# Mutating an antibody Fv against a DUF427 protein

The target was a DUF427 domain-containing protein from Pseudomonadota.

Target sequence: MTHTAIWHGKVIAASDRTLEVGGYVYFPRESVQMELLTASARTADDLKCPHGVRFYDLADGGAVSKRAAWSYEAPQPAMKPVDHWIGFWEDVEIK

Starting Fv, numbered sequentially along each chain: VH: EVQLQQSGTVLARPGASVKMSCEASGYNFKRYAMHWLKKRPGQGLEWIGTINPSNGFTSYNQRFKGKAKLTAVTSTSTAYMELSSLTNEDSAVYYCTRMPLFPFSEDDSVYWGQGTTLTVSS VL: DIQMTQTTSSLSASLGDRVTISCRASQDIGNSLTWYQQKPDGTVKLLIYYATLLDSGVPSRFSGSGSGTDYSLTISNLEQEDVANYFCQQYYGDPLTFGGGTKLEIK

Computed backbone of the complex, before any changes:
């Protein structure tokens, strides 16, 4: 599938190899401007996720969106297809 | 309230096939994966496979590839498991249980179906 | 496959006791371990996730410990409602695998 992720008017990911699961679109890691992402501090709630979730903050210049992206980095079988891929939510628009 | 209602007891002959169901209610069916588990007397639980009802993706334990087939119908919120080429080794109680697909799920509590007993008489 | 072993299949204790149930993995599973309680009526409840973290609503007399390959569930101040089968599950590797369970009874 083909999708573009747009954050504050900037294209931060674009791919023709996306996957949609439960209404969320996942981008291959190589298609994401990973330099804009910084791993968020892990919380106890994050450790409850059976898929080894890691959240990321988006930052570009003075703009910051905390925990606006995530990745499954130890997924159980249901989410293996998006192992280490990037999902976006919050103020990120998916087209 | 969340419920997983499994279909009733099945008696089958060797070589037959059976299709059992797990009807979900009280939650958004497409936001949770469904696991299927096998329990034989005197043995621990075995994971058979998992279906993601949002896209139909399935993953199987290698031991059950070719034995089990998982499907889901989102319009009725029902997951199905078909077991083929039955033998007495397939006699067991089978459970469905849900697993969250997303870290921000509103309800990540564990729910299991009541189990479906399958007896294969030789 | 990662094998999960609970060497004690049944355990009998008195009200108010402290009991410990062990679960051993055949390899390091990085605390990717869940403890479940199955009551006699068949209902299953999550107690502990990530080896040590209590699920919401679980009484504090339950605790999880361990790392690497060796994990334990401890029940303090044992109550009649704790009569159940307790089993561990690893979610580190594929396939998912379960311990054989430990049935706890009150004498």
């Amino acid at each position: 599938m083909t999708h573009t992720a747009i954050w504050h008017g900037k294209v931060i990911a674009a791919s023709d190899r996306t996957l949609e699961v439960g209404g969320y679109v996942y981008f291959p890691r190589e298609s994401v401007q990973m330099e804009l992402l910084t791993a968020s501090a892990r919380t106890a709630d994050d450790l409850k996720c059976p898929h080894g979730v890691r959240f990321y903050d988006l930052a570009d210049g003075g703009a910051v969106s905390k925990r606006a992206a995530w990745s499954y980095e130890a997924p159980q079988p249901a989410m293996k297809p998006v192992d280490h891929w990037i999902g976006f939510w919050e103020d990120v628009e998916i087209k | 309230e969340v419920q997983l209602q499994q279909s009733g007891t099945v008696l089958a002959r060797p070589g037959a096939s059976v299709k059992m169901s797990c009807e979900a209610s009280g939650y958004n069916f497409k936001r949770y994966a469904m696991h299927w588990l096998k329990k034989r007397p005197g043995q621990g639980l075995e994971w058979i496979g998992t279906i993601n009802p949002s896209n139909g993706f399935t993953s199987y334990n290698q031991r059950f590839k070719g034995k089990a087939k998982l499907t889901a119908v989102t319009s009725t919120s029902t997951a199905y498991m078909e077991l083929s080429s039955l033998t007495n080794e397939d006699s067991a109680v089978y459970y469905c249980t849900r697993m969250p697909l997303f870290p921000f799920s509103e309800d990540d509590s564990v729910y299991w179906g009541q189990g479906t007993t399958l007896t294969v008489s030789s | 496959d990662i094998q999960m072993t609970q060497t004690t299949s049944s355990l009998s204790a008195s009200l108010g006791d402290r009991v410990t149930i062990s679960c051993r993995a055949s390899q390091d599973i990085g605390n990717s371990l869940t403890w479940y309680q199955q009551k006699p009526d068949g209902t299953v409840k999550l107690l502990i996730y990530y080896a040590t973290l209590l699920d919401s609503g679980v009484p504090s007399r339950f605790s999880g410990s361990g790392s690497g390959t060796d994990y334990s569930l401890t029940i303090s101040n044992l109550e009649q409602e704790d009569v159940a089968n307790y089993f561990c599950q690893q979610y580190y590797g594929d396939p998912l695998t379960f311990g054989g369970g430990t049935k706890l009874e009150i004498k």

All structures and binding outcomes here were computed, and none was measured in an assay.

## Heavy F102L

Heavy F102L, in CDR-H3, was predicted to diminish binding sharply relative to the starting design, the first incumbent. Phe102 had rested against target Val21, Gly22 and Tyr24. Leucine is also hydrophobic but smaller, so it may have given up contact that this design needed. The variant could not be placed reliably on the target, leaving that explanation untested.

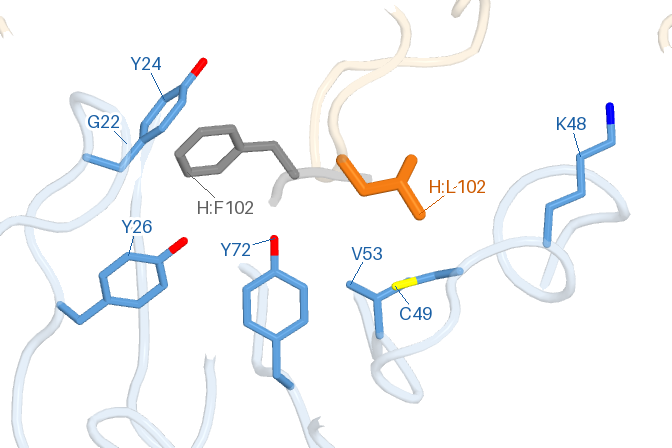
Heavy F102L near target Gly22, Tyr24 and Tyr26, with the old side chain gray, the new one orange and target residues blue. Only one of the repeated predictions is pictured each time, with dashes for its possible hydrogen bonds; only those that persist from model to model count as bonds in the text.

## Light D55S and Y91G

With light D55S and Y91G together, the Fv was predicted to bind more weakly. Asp55 in CDR-L2 had formed a salt bridge with target Lys48, while Tyr91 in CDR-L3 lay against target Pro50 and Gln76. Serine removed the charge and glycine the ring. Either loss could have mattered, and the new binding geometry was uncertain.

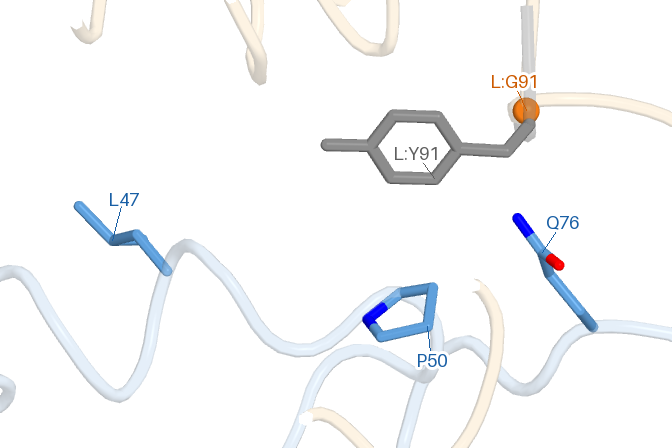
Light Y91G, overlaid on the earlier pose, near target Leu47, Pro50 and Gln76.

## Heavy S105A

Heavy S105A was predicted to diminish binding. Ser105 had no consistent contact with the target, and the variant yielded no dependable pose, so contacts did not explain the result. The hydroxyl may have helped shape CDR-H3.

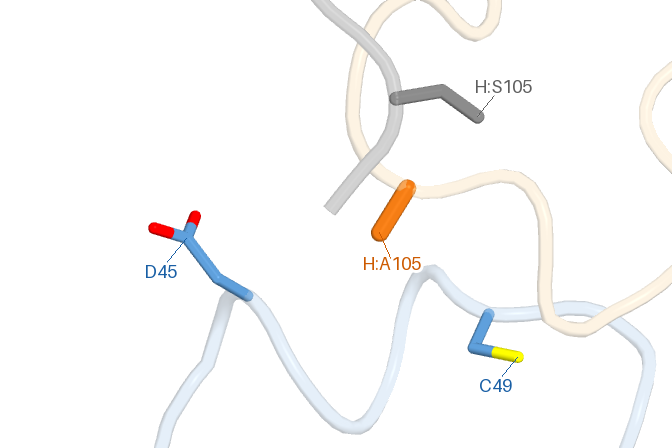
Heavy S105A, overlaid on the earlier pose, near target Asp45 and Cys49.

## Heavy L101T

The heavy L101T variant was predicted to bind far more weakly. Leu101 in CDR-H3 had pressed its side chain against target Met79 and hydrogen-bonded through its backbone to target Tyr72. Shorter, polar and branched near the backbone, threonine might have disturbed both interactions, although its placement remained unresolved.

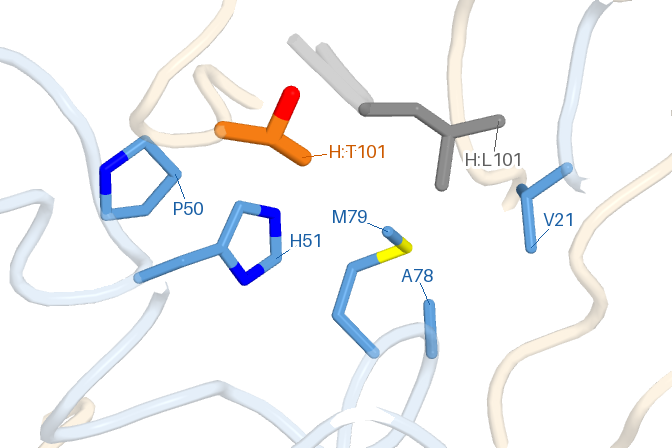
Heavy L101T, overlaid on the earlier pose, near target Val21, His51 and Met79.

## Light Y91H

Light Y91H left predicted binding essentially unchanged. His91 kept tyrosine's contact with target Gln76 but lost the one with Pro50. A smaller, more polar ring apparently sufficed, but with no gain, the incumbent kept its tyrosine.

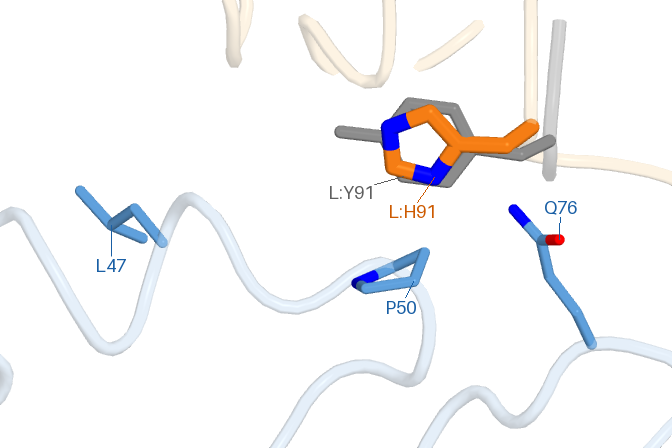
Light Y91H beside target Pro50 and Gln76.

## Heavy S54F

Weaker binding was predicted for heavy S54F, in CDR-H2. Ser54 had hydrogen-bonded to the backbone of target Gly22. Phenylalanine has no hydroxyl for that bond and may have crowded the spot, though the model settled on no clear arrangement.

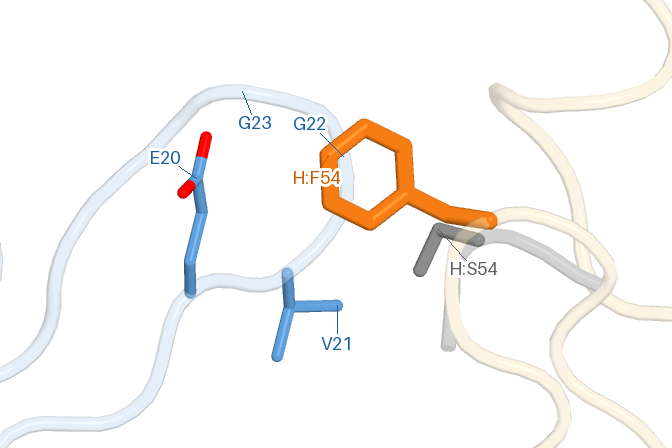
Heavy S54F, overlaid on the earlier pose, near target Glu20, Val21 and Gly22.

## Heavy F104T and light S56W

Combining heavy F104T with light S56W was predicted to diminish binding. Phe104 in CDR-H3 had nestled among target Tyr24, Trp70 and Trp89, an aromatic cluster that threonine would struggle to cover. Ser56 in CDR-L2 had only grazed target Lys48. Losing the phenylalanine was a plausible cause, but the pose was unreliable and the added tryptophan could also have contributed.

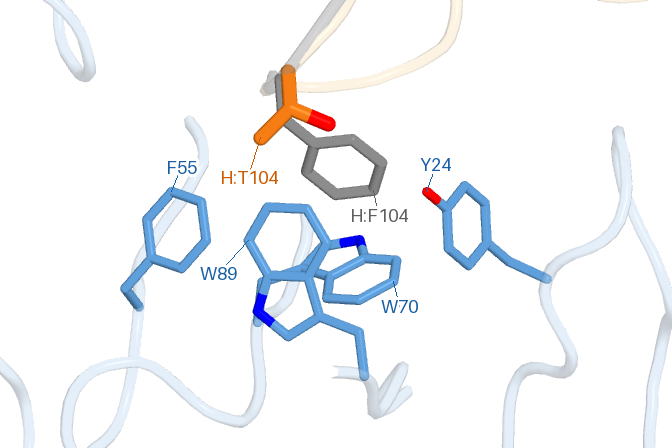
Heavy F104T among target Tyr24, Phe55, Trp70 and Trp89.

## Heavy N52Y and F57R

A variant carrying heavy N52Y and F57R, both in CDR-H2, was predicted to bind much more weakly. Asn52 had brushed target Val21, Ala78 and Met79, and Phe57 had leaned on target Pro81. Added bulk at one position and charge at the other may have suited this largely nonpolar surface poorly. No trustworthy pose emerged, and the two effects could not be separated.

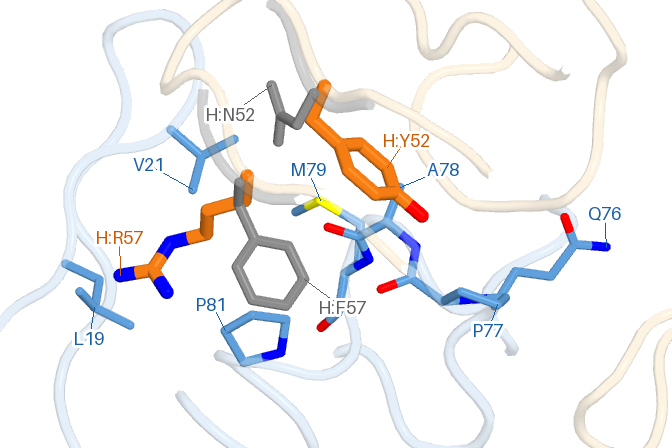
Heavy N52Y and F57R, overlaid on the earlier pose, near target Val21, Ala78, Met79 and Pro81.

## Heavy N55L

Heavy N55L, in CDR-H2, was predicted to boost binding greatly and became the incumbent. Asn55 had made only glancing contact with target Glu20 and Val21. Leucine settled against target Leu19, Val21 and Pro81, probably because a hydrocarbon side chain matched this hydrophobic patch better than a polar amide.

Other heavy residues gained contacts too. Arg31 and Asn52 formed hydrogen bonds to the backbones of target Gly22 and Ala78, respectively, and Phe102 reached target Tyr26.

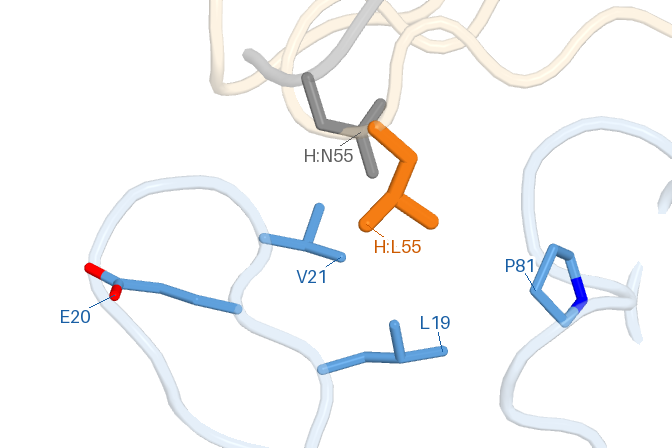
Heavy N55L beside target Leu19, Glu20, Val21 and Pro81.

## Heavy F102W and light L53W

Heavy F102W paired with light L53W was predicted to diminish binding severely against the new incumbent. Heavy Trp102 lost phenylalanine's contacts with target Val21, Gly22, Tyr24 and Tyr26, merely skimming His51, Tyr72 and Met79. Light Trp53, in CDR-L2, kept contact with target Leu47 and added Ala44.

The backbone hydrogen bonds from heavy Pro100 and Leu101 to target His51 and Tyr72 disappeared, as did light Tyr49's contact with target Leu47. This suggested that the extra bulk had displaced CDR-H3, though neither tryptophan was tested alone.

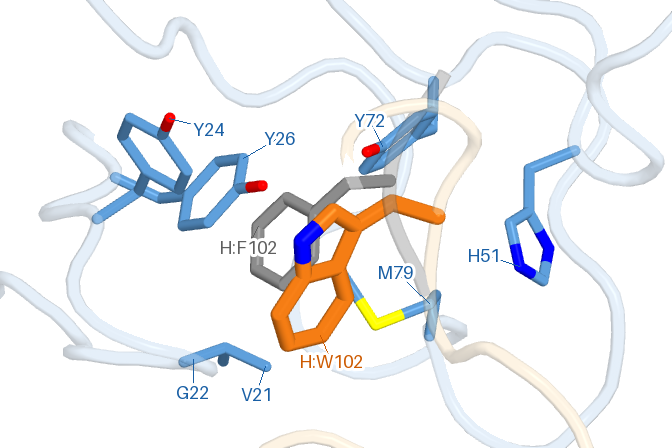
Heavy F102W near target Tyr24, Tyr26, His51, Tyr72 and Met79.

## Light L53N

On its own, light L53N was predicted to bind about as tightly as the incumbent and was not retained. Leucine had sat against target Leu47, which asparagine scarcely reached. That hydrophobic contact seemed to contribute little.

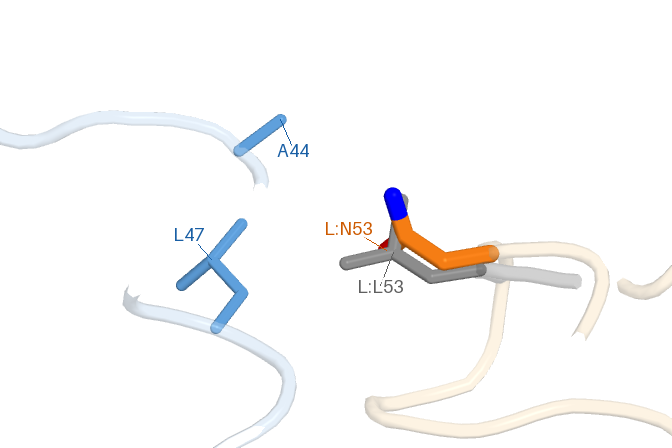
Light L53N near target Ala44 and Leu47.

## Heavy S109G and light S32A

Together, heavy S109G in CDR-H3 and light S32A in CDR-L1 were predicted to boost binding, and both joined the incumbent. Neither position touched the target consistently before or after, although heavy Thr50 gained contact with target Pro77. The smaller residues may have let the loops settle differently, but the contacts offered little explanation, and neither mutation could be credited alone.

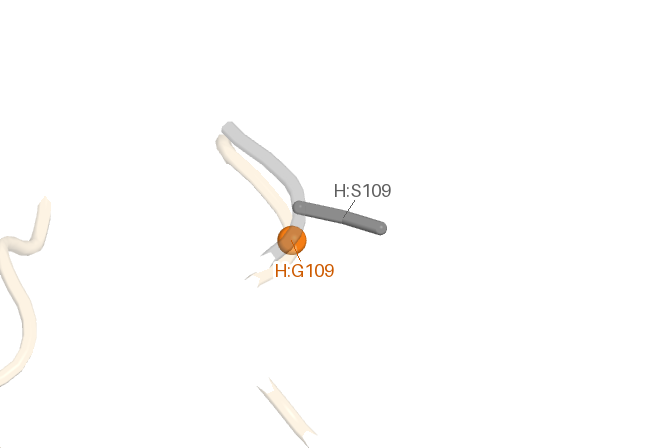
Heavy S109G, with no target residue close enough to draw.

## Light T52S

Predicted binding held roughly steady with light T52S, and the incumbent stood. Neither threonine nor serine at this CDR-L2 position made lasting contact with the target, consistent with the lost methyl group mattering little.

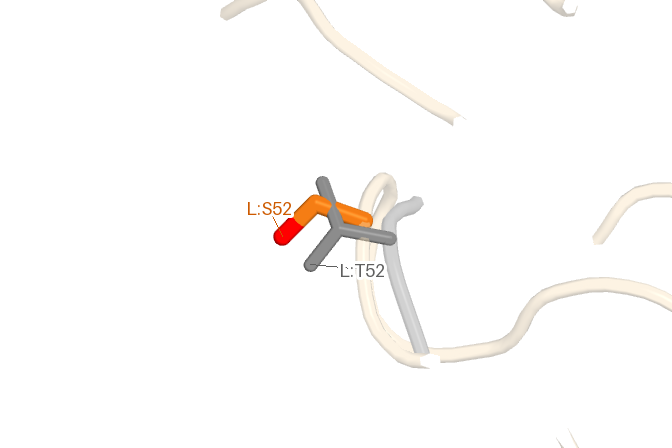
Light T52S, with no target residue near enough to show.

## Heavy P103R and light Y50K

The Fv with heavy P103R and light Y50K was predicted to bind far more weakly. Pro103 in CDR-H3 had fitted against target Cys49, Val53, Phe55 and Tyr72. Arginine kept the first three contacts, touched Asp45, hydrogen-bonded through its backbone to Tyr72 and formed a salt bridge with Asp46. However, it also approached the like charge of target Arg67. In CDR-L2, Lys50 retained little of tyrosine's contact with target Leu47.

Heavy Leu101 lost its hydrogen bond to target Tyr72, while heavy Thr50 and Leu55 lost contact with target Pro77 and Leu19, respectively. Whichever mutation was responsible, the new salt bridge apparently could not compensate.

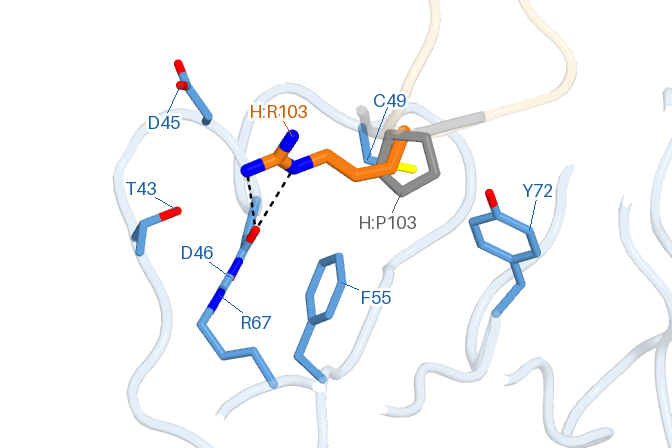
Heavy P103R near target Asp45, Asp46, Phe55, Arg67 and Tyr72.

## Heavy P100I

A steep drop in binding was predicted for heavy P100I. Pro100 had hydrogen-bonded through its backbone to target His51, whereas isoleucine made no stable target contact. Heavy Thr50 also lost touch with target Pro77. Proline's rigid ring probably held the CDR-H3 backbone in position for that bond.

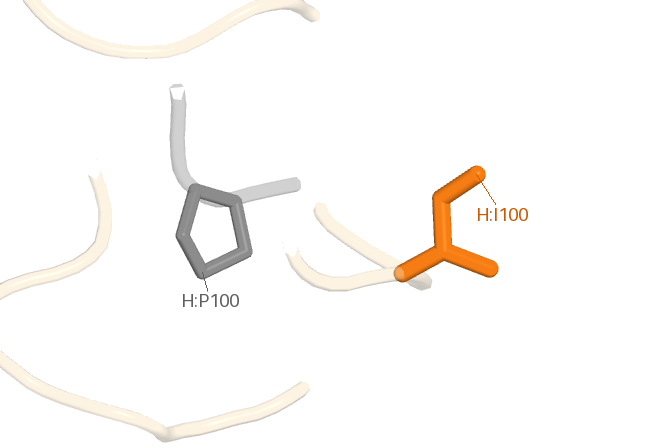
Heavy P100I, with the old binder overlaid on the new pose and no target residue close enough to draw.

## Heavy F102L in a different background

Added to an incumbent now carrying heavy N55L, heavy S109G and light S32A, heavy F102L was predicted to boost binding and was kept. Of phenylalanine's contacts with target Val21, Gly22, Tyr24 and Tyr26, leucine retained only Tyr24. Its heavy-chain neighbors adjusted: Phe57 reached target Ala78, Leu101 reached target Val21, and Pro103 traded target Cys49 for Trp70.

The same mutation had been predicted to diminish binding sharply in the starting design. Perhaps the intervening mutations secured the interface enough for a smaller residue to let its neighbors fit more closely.

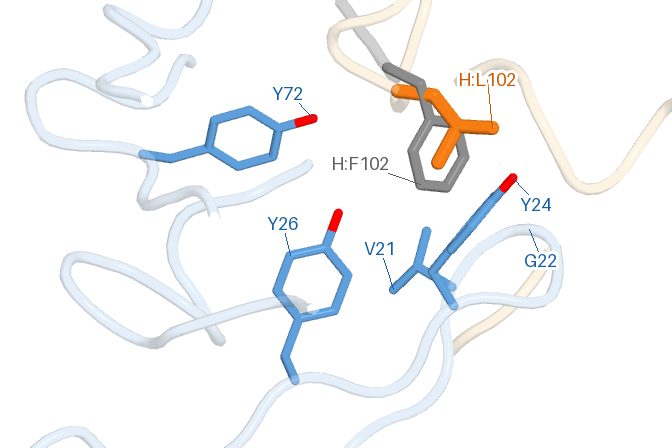
Heavy F102L near target Val21, Gly22, Tyr24 and Tyr26.

## The resulting design

The best design carried heavy N55L, F102L and S109G with light S32A. It was predicted to bind far more tightly than the starting Fv, with a confidently modelled interface.

Final sequence: VH: EVQLQQSGTVLARPGASVKMSCEASGYNFKRYAMHWLKKRPGQGLEWIGTINPSLGFTSYNQRFKGKAKLTAVTSTSTAYMELSSLTNEDSAVYYCTRMPLLPFSEDDGVYWGQGTTLTVSS VL: DIQMTQTTSSLSASLGDRVTISCRASQDIGNALTWYQQKPDGTVKLLIYYATLLDSGVPSRFSGSGSGTDYSLTISNLEQEDVANYFCQQYYGDPLTFGGGTKLEIK

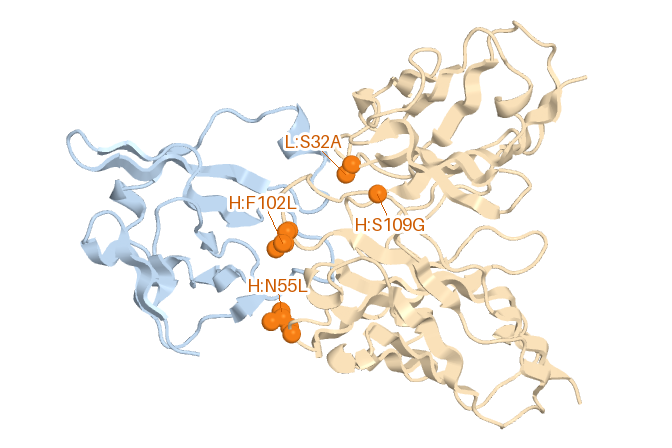
The final complex, with the target pale blue, the binder pale orange and side chains that differ from the start as orange spheres.

## What this target wants from a binder

The predictions favored a compact, hydrophobic CDR-H3 core: heavy Pro100 and Leu101 for backbone hydrogen bonds to target His51 and Tyr72, Pro103 against target Val53, Phe55, Trp70 and Tyr72, and Phe104 in the aromatic cluster around target Trp89. Leucine was preferred at heavy 102 only once the other mutations were present.

In CDR-H2, the clearest predicted gain came from heavy Leu55 covering target Leu19, Val21 and Pro81. Beside it, the models favored a small hydrogen-bonding residue at heavy 54 and retained Asn52 and Phe57. Heavy Gly109 and light Ala32 helped as a pair.

The light chain covered target Leu47 and Lys48 with Tyr49 and Tyr50, and both light Asp55 and heavy Asp108 supplied negative charge to Lys48. Light 52, 53 and 91 tolerated serine, asparagine and histidine, respectively.

The predictions argued against heavy Ile100, Thr101, Phe54 and Ala105. They also disfavored variants that put tryptophan or positive charge on the nonpolar contacts, or stripped away aromatic rings at heavy 104 or light 91, although that evidence came from paired mutations.